# Designing a minibinder against a Williamsia DUF3558 protein

How can a small protein grip a surface that mixes aromatic rings with charged side chains? Rings offer nonpolar contact, while charged groups need polar partners or access to water. This problem arises on the DUF3558 domain-containing protein of Williamsia sp. Leaf354, approached here with a 63-residue minibinder.

Target sequence: MFVAVISASLAACSTGVPASGGDPTFTPTSQQQVQDTVVEMYRETLDKLPPGYAFDGSRYSSTGNTVDCDDNATNDHLSPVRYSSYRDMKVPDGIPVEGLVEKLGTIWKSLGWSVDERDGFPEPNRFATAPDGYSIHAIVGRPDGYPPALVAGSACFDGKLADKNIQVPAVLRSNE

Starting binder: MIMKEYEFKTLKEAKEIIEKLDKKKINAIPFPSDGDYFDHIIVFDENKDFFFDNPEDLLKALD

Folding the sequences together gives this model.
């Protein structure tokens, strides 16, 4: 948590001191706003893809995932939470899956987001940091031949805003 | 429901499991809990042959 980091992307998760209950740089107004922003990140990505692509969340939680940021959270009801949602990339028949993760990384750079690769994950992978404490990443599908799986989510926010009952669209399609 | 999530204590254990799942052609997604490497895996298996209460039993079944 003592991050003396030169990176402009320090707004997220890693830098607080023991005051883990507050992250002053990310202050959404509601759980709904957080979830809407994550959906919009998926839609912005899809807008850069040809017709016939989709990000399909149907096999994952219909609300996404809201979890405590602090593994040692107490029962103080103020512990910060973070949000994420998973989607599988669906591609038209005949489209090769090779190169899709790299293409997603290029799309995210074109949106003005900071993109990197992480050595601790299967390659290829691309991790994008968007403004205001949001992120999205893609990791190569496993086993070979599977399309990428994507995860988009937020930094930690005030746990009083948590609402685990807000639905997200099951499927998002390019040209929607 | 066709998926089961596993949490591992170490990256070494998680990497071993994902490699064995690949050899058996079982779809799996690694993901971070919080960091630069993964320690969770979601396993998808329509027949639930590889759904166990703990990762040790999964590892044994993959041998």
């Amino acid at each position: 948590m003592f991050v003396a980091v030169i990176s402009a992307s320090l707004a997220a998760c890693s830098t607080g001191v023991p005051a883990s209950g507050g992250d002053p740089t990310f202050t959404p107004t509601s759980q709904q706003q957080v979830q809407d922003t994550v959906v919009e990140m998926y839609r912005e990505t899809l807008d850069k893809l040809p017709p016939g692509y989709a990000f399909d969340g149907s096999r994952y939680s219909s609300t996404g995932n809201t979890v405590d940021c602090d593994d040692n959270a107490t029962n103080d009801h103020l512990s910060p939470v973070r949000y994420s949602s998973y989607r599988d990339m669906k591609v038209p028949d005949g489209i090769p899956v090779e190169g899709l993760v790299e293409k997603l990384g290029t799309i995210w750079k074109s949106l003005g987001w900071s993109v990197d690769e992480r050595d601790g994950f299967p390659e290829p992978n691309r991790f994008a940091t968007a403004p205001d404490g949001y992120s999205i990443h893609a990791i190569v599908g496993r086993p070979d031949g599977y399309p990428p799986a994507l995860v988009a989510g937020s930094a930690c926010f005030d746990g009083k805003l948590a609402d685990k009952n807000i639905q997200v669209p099951a499927v998002l399609r390019s040209n929607e | 429901m066709i998926m089961k999530e596993y949490e591992f204590k170490t990256l070494k254990e998680a990497k071993e499991i994902i490699e064995k799942l690949d050899k058996k052609k079982i779809n799996a997604i690694p993901f971070p809990s919080d960091g630069d490497y993964f320690d969770h895996i979601i396993v998808f298996d329509e027949n639930k042959d590889f759904f166990f209460d703990n990762p040790e039993d999964l590892l044994k079944a993959l041998d």

All structures and binding effects here are model predictions, and experiments might show otherwise. Each candidate is built from, and compared with, the best design so far, called the incumbent. Residues belong to the binder unless marked as the target's.

## Candidate 1

Problem: What follows from N to T at position 27 and A to G at position 28? N27 hydrogen-bonds to target R59 and the target R142 backbone, and touches target Y146. A28, in the second strand, pairs backbone to backbone with target R142.

Solution: Computed binding goes down sharply, and no reliable complex emerges. Threonine may not reproduce the amide's bonds, and glycine may loosen the strand.

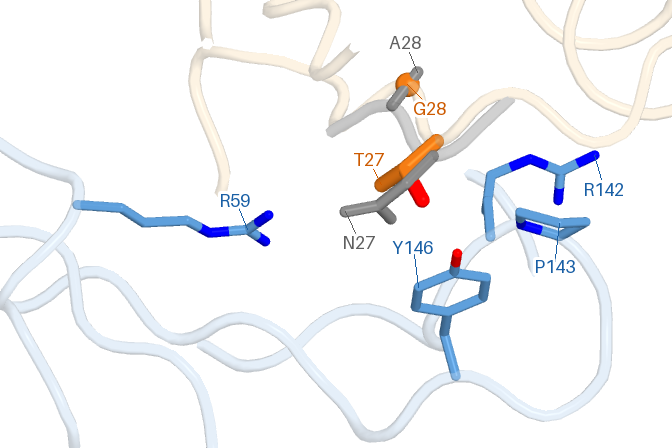
N to T at 27 and A to G at 28, overlaid on the incumbent's pose near target R59, R142 and Y146, with old side chains gray, new ones orange and target residues blue. These views use one predicted model apiece and draw its polar contacts as dashes; only those that persist from model to model count as bonds in the text.

## Candidate 2

Problem: How does the binder fare with F to E at position 31 and S to F at position 33? Strand residue F31 only grazes target Y86 and F121, and loop residue S33 has no lasting partner.

Solution: Predicted binding is improved, making this the incumbent. E31 rests against target Y86. F33 meets target D71 and hydrogen-bonds through its backbone to target R82, while F38 gains a backbone bond with target G120. Either change could be seating the loop better.

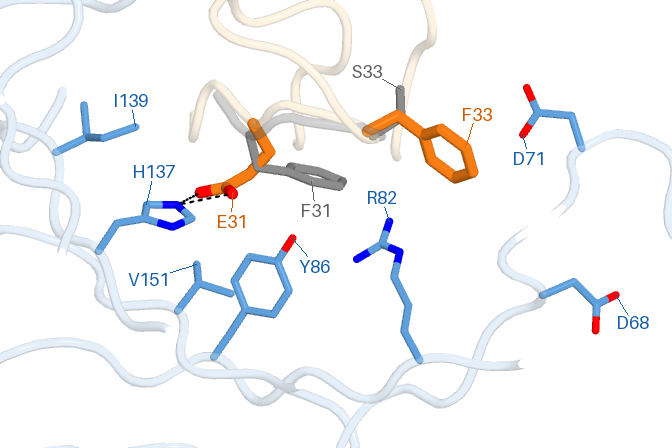
F to E at 31 and S to F at 33, with target D71, R82, Y86 and H137.

## Candidate 3

Problem: Consider F to V at position 38 and I to Y at position 42. Loop residue F38 lies against target F121 and P122 and bonds to target G120. I42, in the third strand, touches target Y86. What happens?

Solution: The pair is expected to hurt badly, leaving the binder's placement uncertain. Valine may be too small, or tyrosine too bulky.

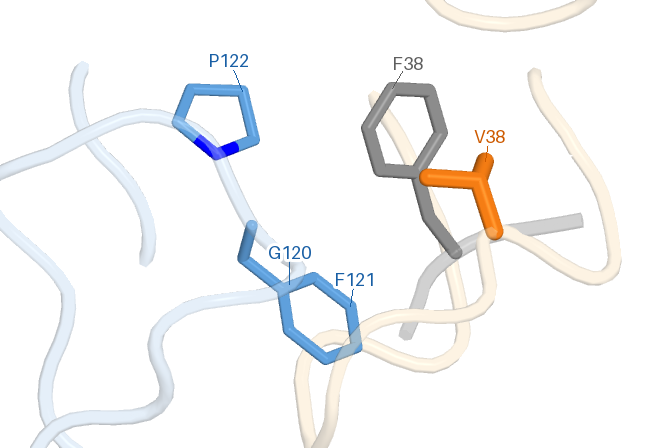
F to V at 38, overlaid on the incumbent's pose beside target G120, F121 and P122.

## Candidate 4

Problem: What about A to Y at position 28 with F to I at position 38? A28 offers its backbone to target R142, and F38 contacts target G120, F121 and P122.

Solution: Computed binding goes up, and both changes carry forward. Y28 keeps the backbone pairing and adds a hydrogen bond and side-chain contact with target R142. I38 retains only target F121. Elsewhere, P32 reaches target F127, and D34 forms a salt bridge with target R82 while nearing the like-charged target D71. A few contacts lapse, including F33 with target D71. A ring lying along arginine is a plausible source of the gain, though neither change is isolated.

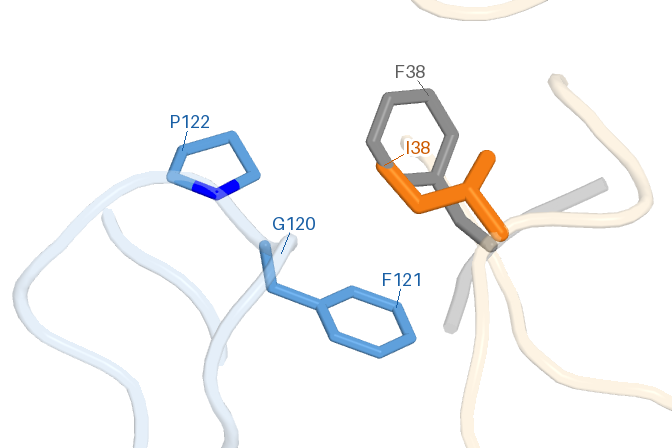
F to I at 38, with target G120, F121 and P122.

## Candidate 5

Problem: What is the effect of T to S at position 10 and D to K at position 36? Both lie in loops. T10 makes no regular target contact, and D36 forms a salt bridge with target R118.

Solution: Predicted binding is essentially unchanged, so the incumbent stays. S10 remains unengaged, and K36 only brushes target R118 and F121. The salt bridge appears dispensable, perhaps because water competes for both charges.

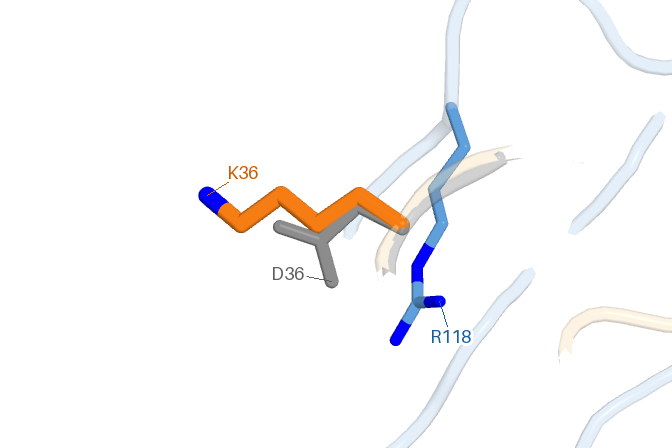
D to K at 36, with target R118.

## Candidate 6

Problem: How do M to Y at position 3 and K to W at position 25 affect things? M3, in the first strand, leans on target Y60. Loop residue K25 skims target P143 and Y146.

Solution: Predicted binding is greatly reduced, with no dependable arrangement of the two chains. Either rigid ring may crowd a space that a flexible chain can fit.

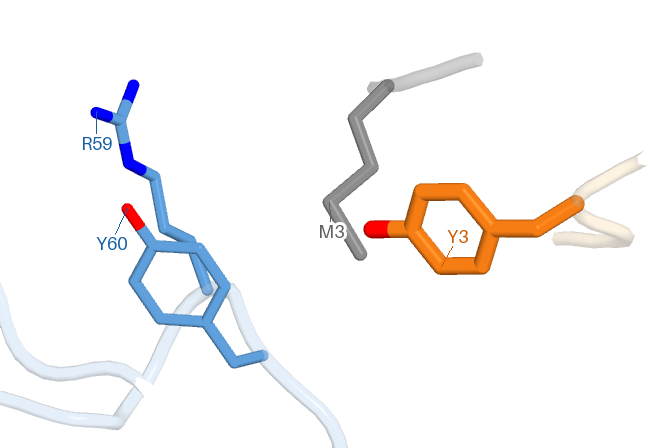
M to Y at 3, overlaid on the incumbent's pose near target R59 and Y60.

## Candidate 7

Problem: What comes of Y to R at position 37 and I to M at position 42? Loop residue Y37 is in faint contact with target F121, and I42 sits against target Y86.

Solution: Computed binding holds about level, and the incumbent remains. R37 is just as peripheral, and M42 preserves the target Y86 contact, though M3 loses target Y60. Methionine seems an adequate nonpolar substitute for isoleucine.

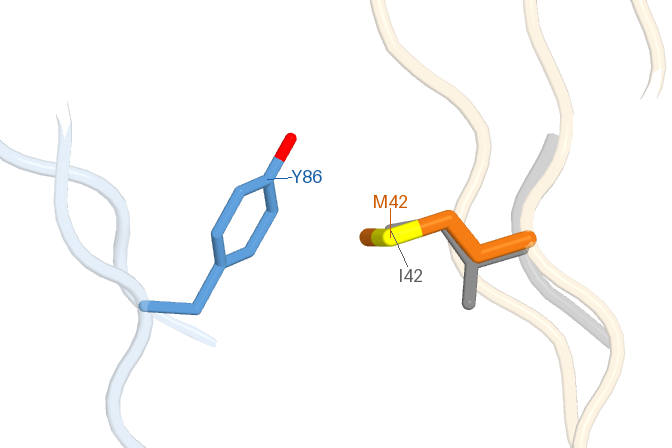
I to M at 42, with target Y86.

## Candidate 8

Problem: Take E to S at position 31 and F to Y at position 44. In the incumbent, E31 touches target Y86 and hydrogen-bonds to target H137. F44, in the third strand, lies against target R59 and Y60. What results?

Solution: A steep fall in computed binding leaves no trustworthy complex. Serine probably cannot reach the histidine, and tyrosine's hydroxyl may fit poorly.

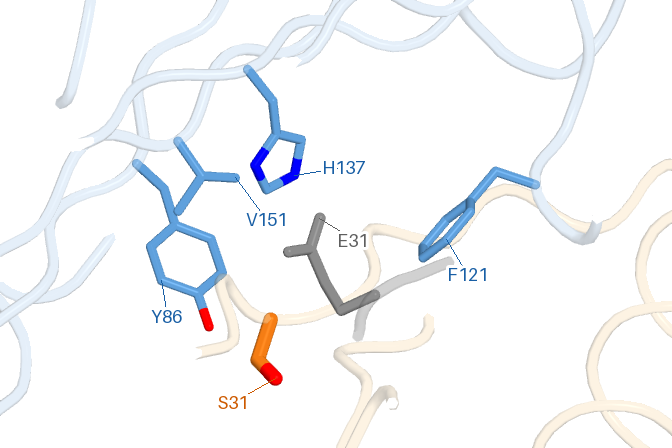
E to S at 31, with target Y86, F121, H137 and V151.

## Candidate 9

Problem: What happens with E to M at position 31 and G to P at position 35? E31 engages target Y86 and H137, while loop residue G35 hardly meets target R118.

Solution: These changes are expected to hurt considerably. M31 keeps target Y86 but loses the hydrogen bond. P35 remains marginal, and D34 parts from target R82 and D71. The missing carboxylate or a loop stiffened by proline could be responsible.

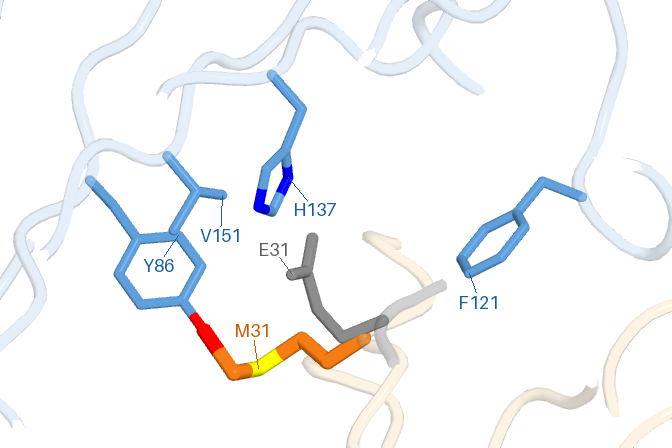
E to M at 31, with target Y86, F121, H137 and V151.

## Candidate 10

Problem: How does K to I at position 25 combine with N to Y at position 27? K25 lightly touches target P143 and Y146, and N27 links target R59, R142 and Y146.

Solution: Computed binding drops far, and the binder cannot be placed with confidence. Tyrosine may be too large for asparagine's hydrogen-bonding niche, although I25 could share the blame.

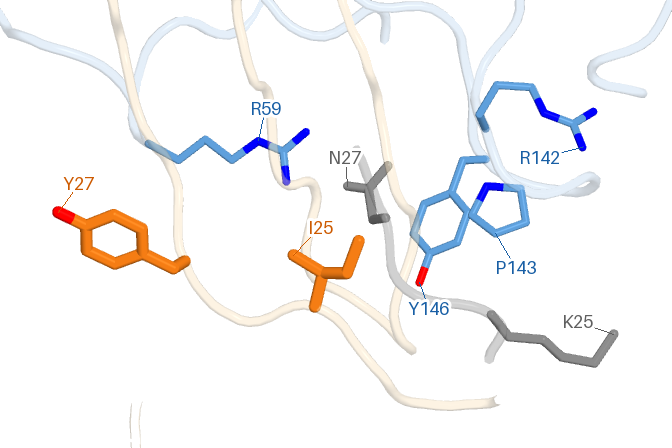
N to Y at 27 and K to I at 25, overlaid on the incumbent's pose near target R59, R142, P143 and Y146.

## Candidate 11

Problem: What do L to E at position 21 and I to V at position 42 do? L21, in the first helix, scarcely reaches target P143. I42 contacts target Y86.

Solution: Predicted binding is much reduced, without a credible binding geometry. Leucine may support the binder's own fold, which a charge would disturb. Valine may also fall short of the target ring.

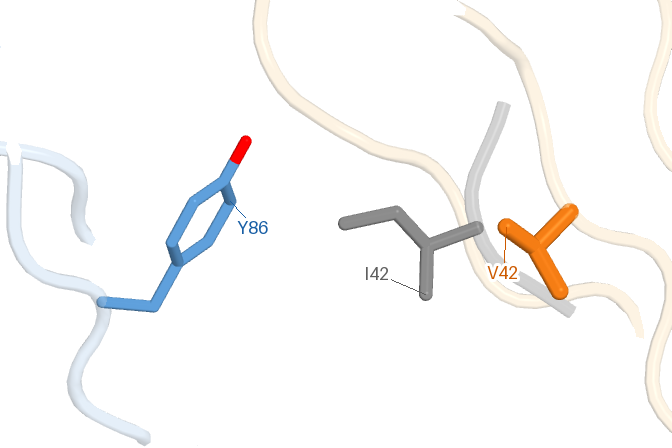
I to V at 42, overlaid on the incumbent's pose beside target Y86.

## Candidate 12

Problem: What follows Y to H at position 37 and F to Y at position 44? Y37 grazes target F121, and F44 touches target R59 and Y60.

Solution: Computed binding goes down. H37 only skims target G120 and F121, while Y44 keeps target R59 but loses target Y60. M3 gains target R59, E31 loses its bond to target H137, and D34 leaves target D71. The added hydroxyl may shift the binder, consistent with candidate 8.

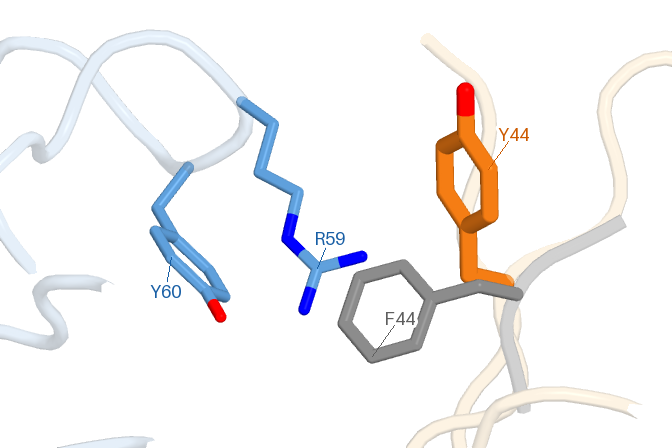
F to Y at 44, with target R59 and Y60.

## Candidate 13

Problem: How do L to H at position 21 and D to E at position 34 fare? L21 is at the fringe of target P143. Loop residue D34 pairs with target R82, close to target D71.

Solution: The model predicts far weaker binding and settles on no convincing complex. Histidine may disturb the helix's packing, or the longer acid may approach target D71 too closely.

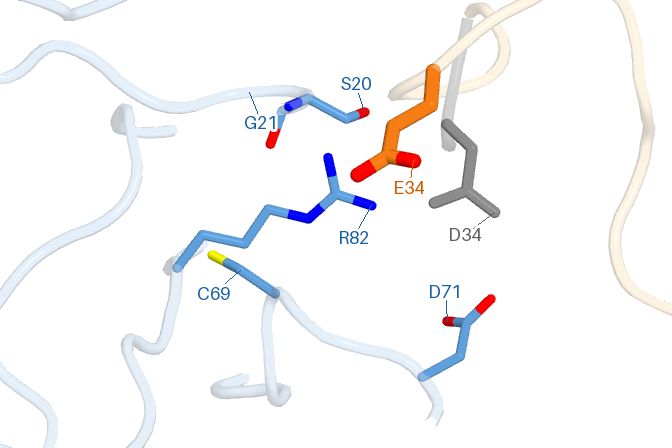
D to E at 34, overlaid on the incumbent's pose near target D71 and R82.

## Candidate 14

Problem: What about M to Q at position 1 and I to T at position 26? Terminal M1 touches target R59, and loop residue I26 brushes target R142 and P143.

Solution: Predicted binding hardly moves, and neither change is kept. Q1 maintains the contact and adds a hydrogen bond to target R59, while T26 stays peripheral. A bond from a mobile chain end may be worth little.

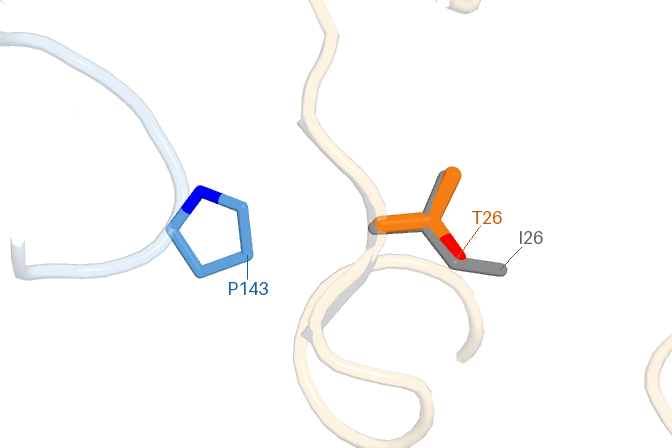
I to T at 26, with target P143.

## Candidate 15

Problem: What results from I to V at position 38 and F to I at position 44? I38 rests on target F121, and F44 on target R59 and Y60.

Solution: The expected cost to binding is large. Both new residues keep those partners, while D34 loses its salt bridge to target R82. The contacts explain little, though smaller side chains may fill the space less well.

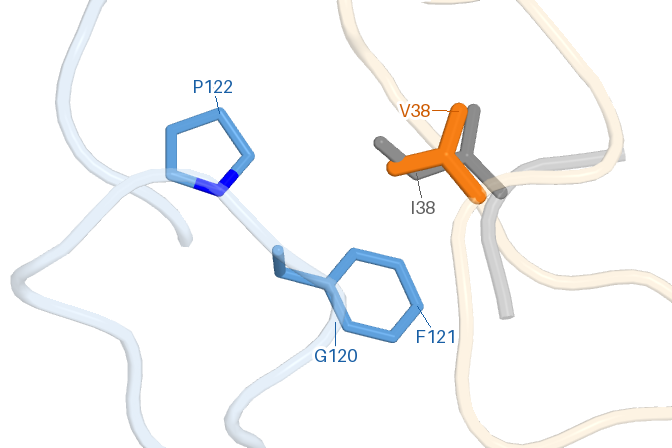
I to V at 38, with target G120, F121 and P122.

## Candidate 16

Problem: Consider N to G at position 27 and E to K at position 31. N27 bonds to target R59 and R142, and E31 to target H137. How does binding respond?

Solution: Computed binding goes down heavily. G27 loses asparagine's bonds, merely grazing target R142 and P143, and Y28 loses its backbone pairing. K31 touches and bonds to target Y86 but misses target H137. New contacts from P30 to target F121 and I38 to target G120 apparently cannot replace these polar anchors.

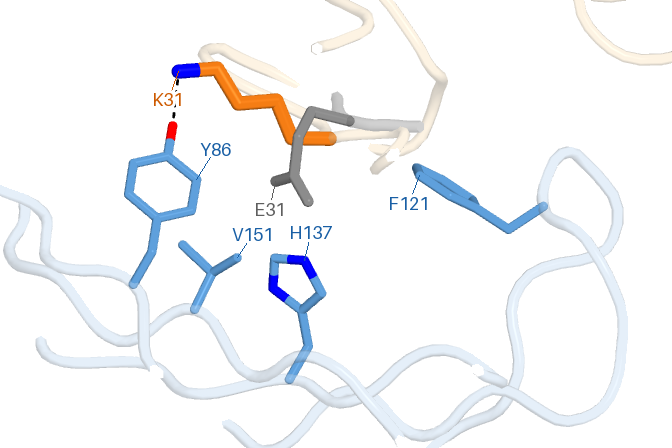
E to K at 31, with target Y86, F121, H137 and V151.

## Candidate 17

Problem: What is the effect of I to N at position 2 and Y to E at position 37? I2 has no persistent target partner, and Y37 just skims target F121.

Solution: The pair is expected to help and becomes the incumbent. N2 and E37 engage the target no more than their predecessors, so direct contacts do not explain the gain. Extra negative charge might suit this arginine-rich site.

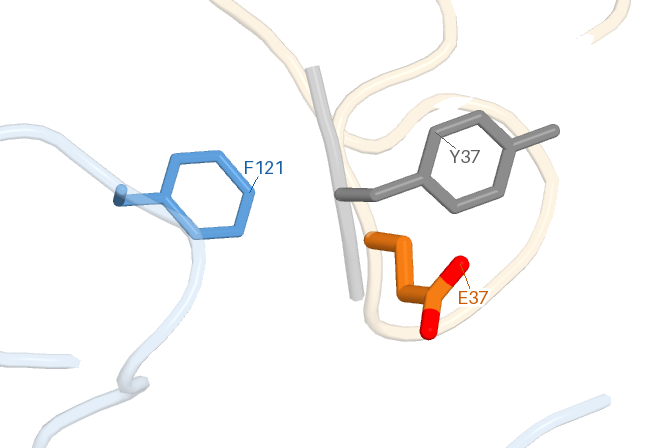
Y to E at 37, with target F121.

## What this target wants

Candidate 17 is the best overall, with a confidently modelled interface and predicted binding far above the start. It carries N2, Y28, E31, F33, E37 and I38.

Final binder: MNMKEYEFKTLKEAKEIIEKLDKKKINYIPEPFDGDEIDHIIVFDENKDFFFDNPEDLLKALD

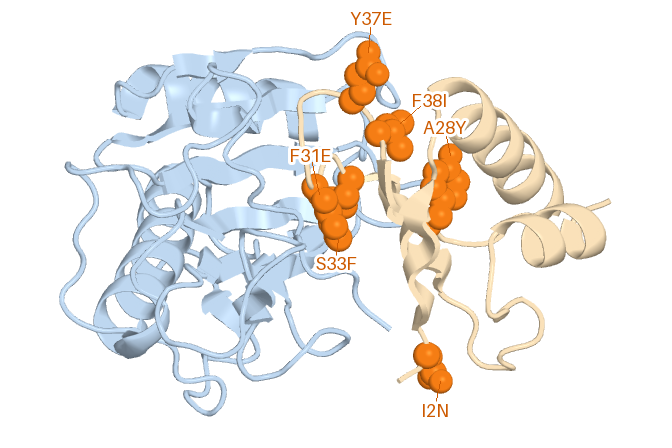
The final complex, with the target pale blue, the binder pale orange and side chains that differ from the start as orange spheres.

Because the changes come in pairs, lessons about single positions are inferences. The predictions favor an interface built around the second strand and its flanks. N27 offers a compact amide to target R59 and R142, and Y28 adds backbone pairing and a ring against target R142, which also forms a salt bridge with D22. E31 supplies a long acidic side chain that reaches target Y86 and H137.

Around these, the predictions favor fitted nonpolar groups: M3 and I29 at target Y60, P30 at target P122, and P32 at target F121 and F127. They also favor isoleucine or phenylalanine at 38, isoleucine or methionine at 42, and phenylalanine at 44. Positions 1, 10, 26, 36 and 37 appear more tolerant.

The predictions argue against replacing N27, E31 or F44, shrinking 38 or 42 to valine, and making L21 polar. Extra bulk at 3, 25 or 42, glycine at 28, glutamate at 34 and proline at 35 also warrant caution.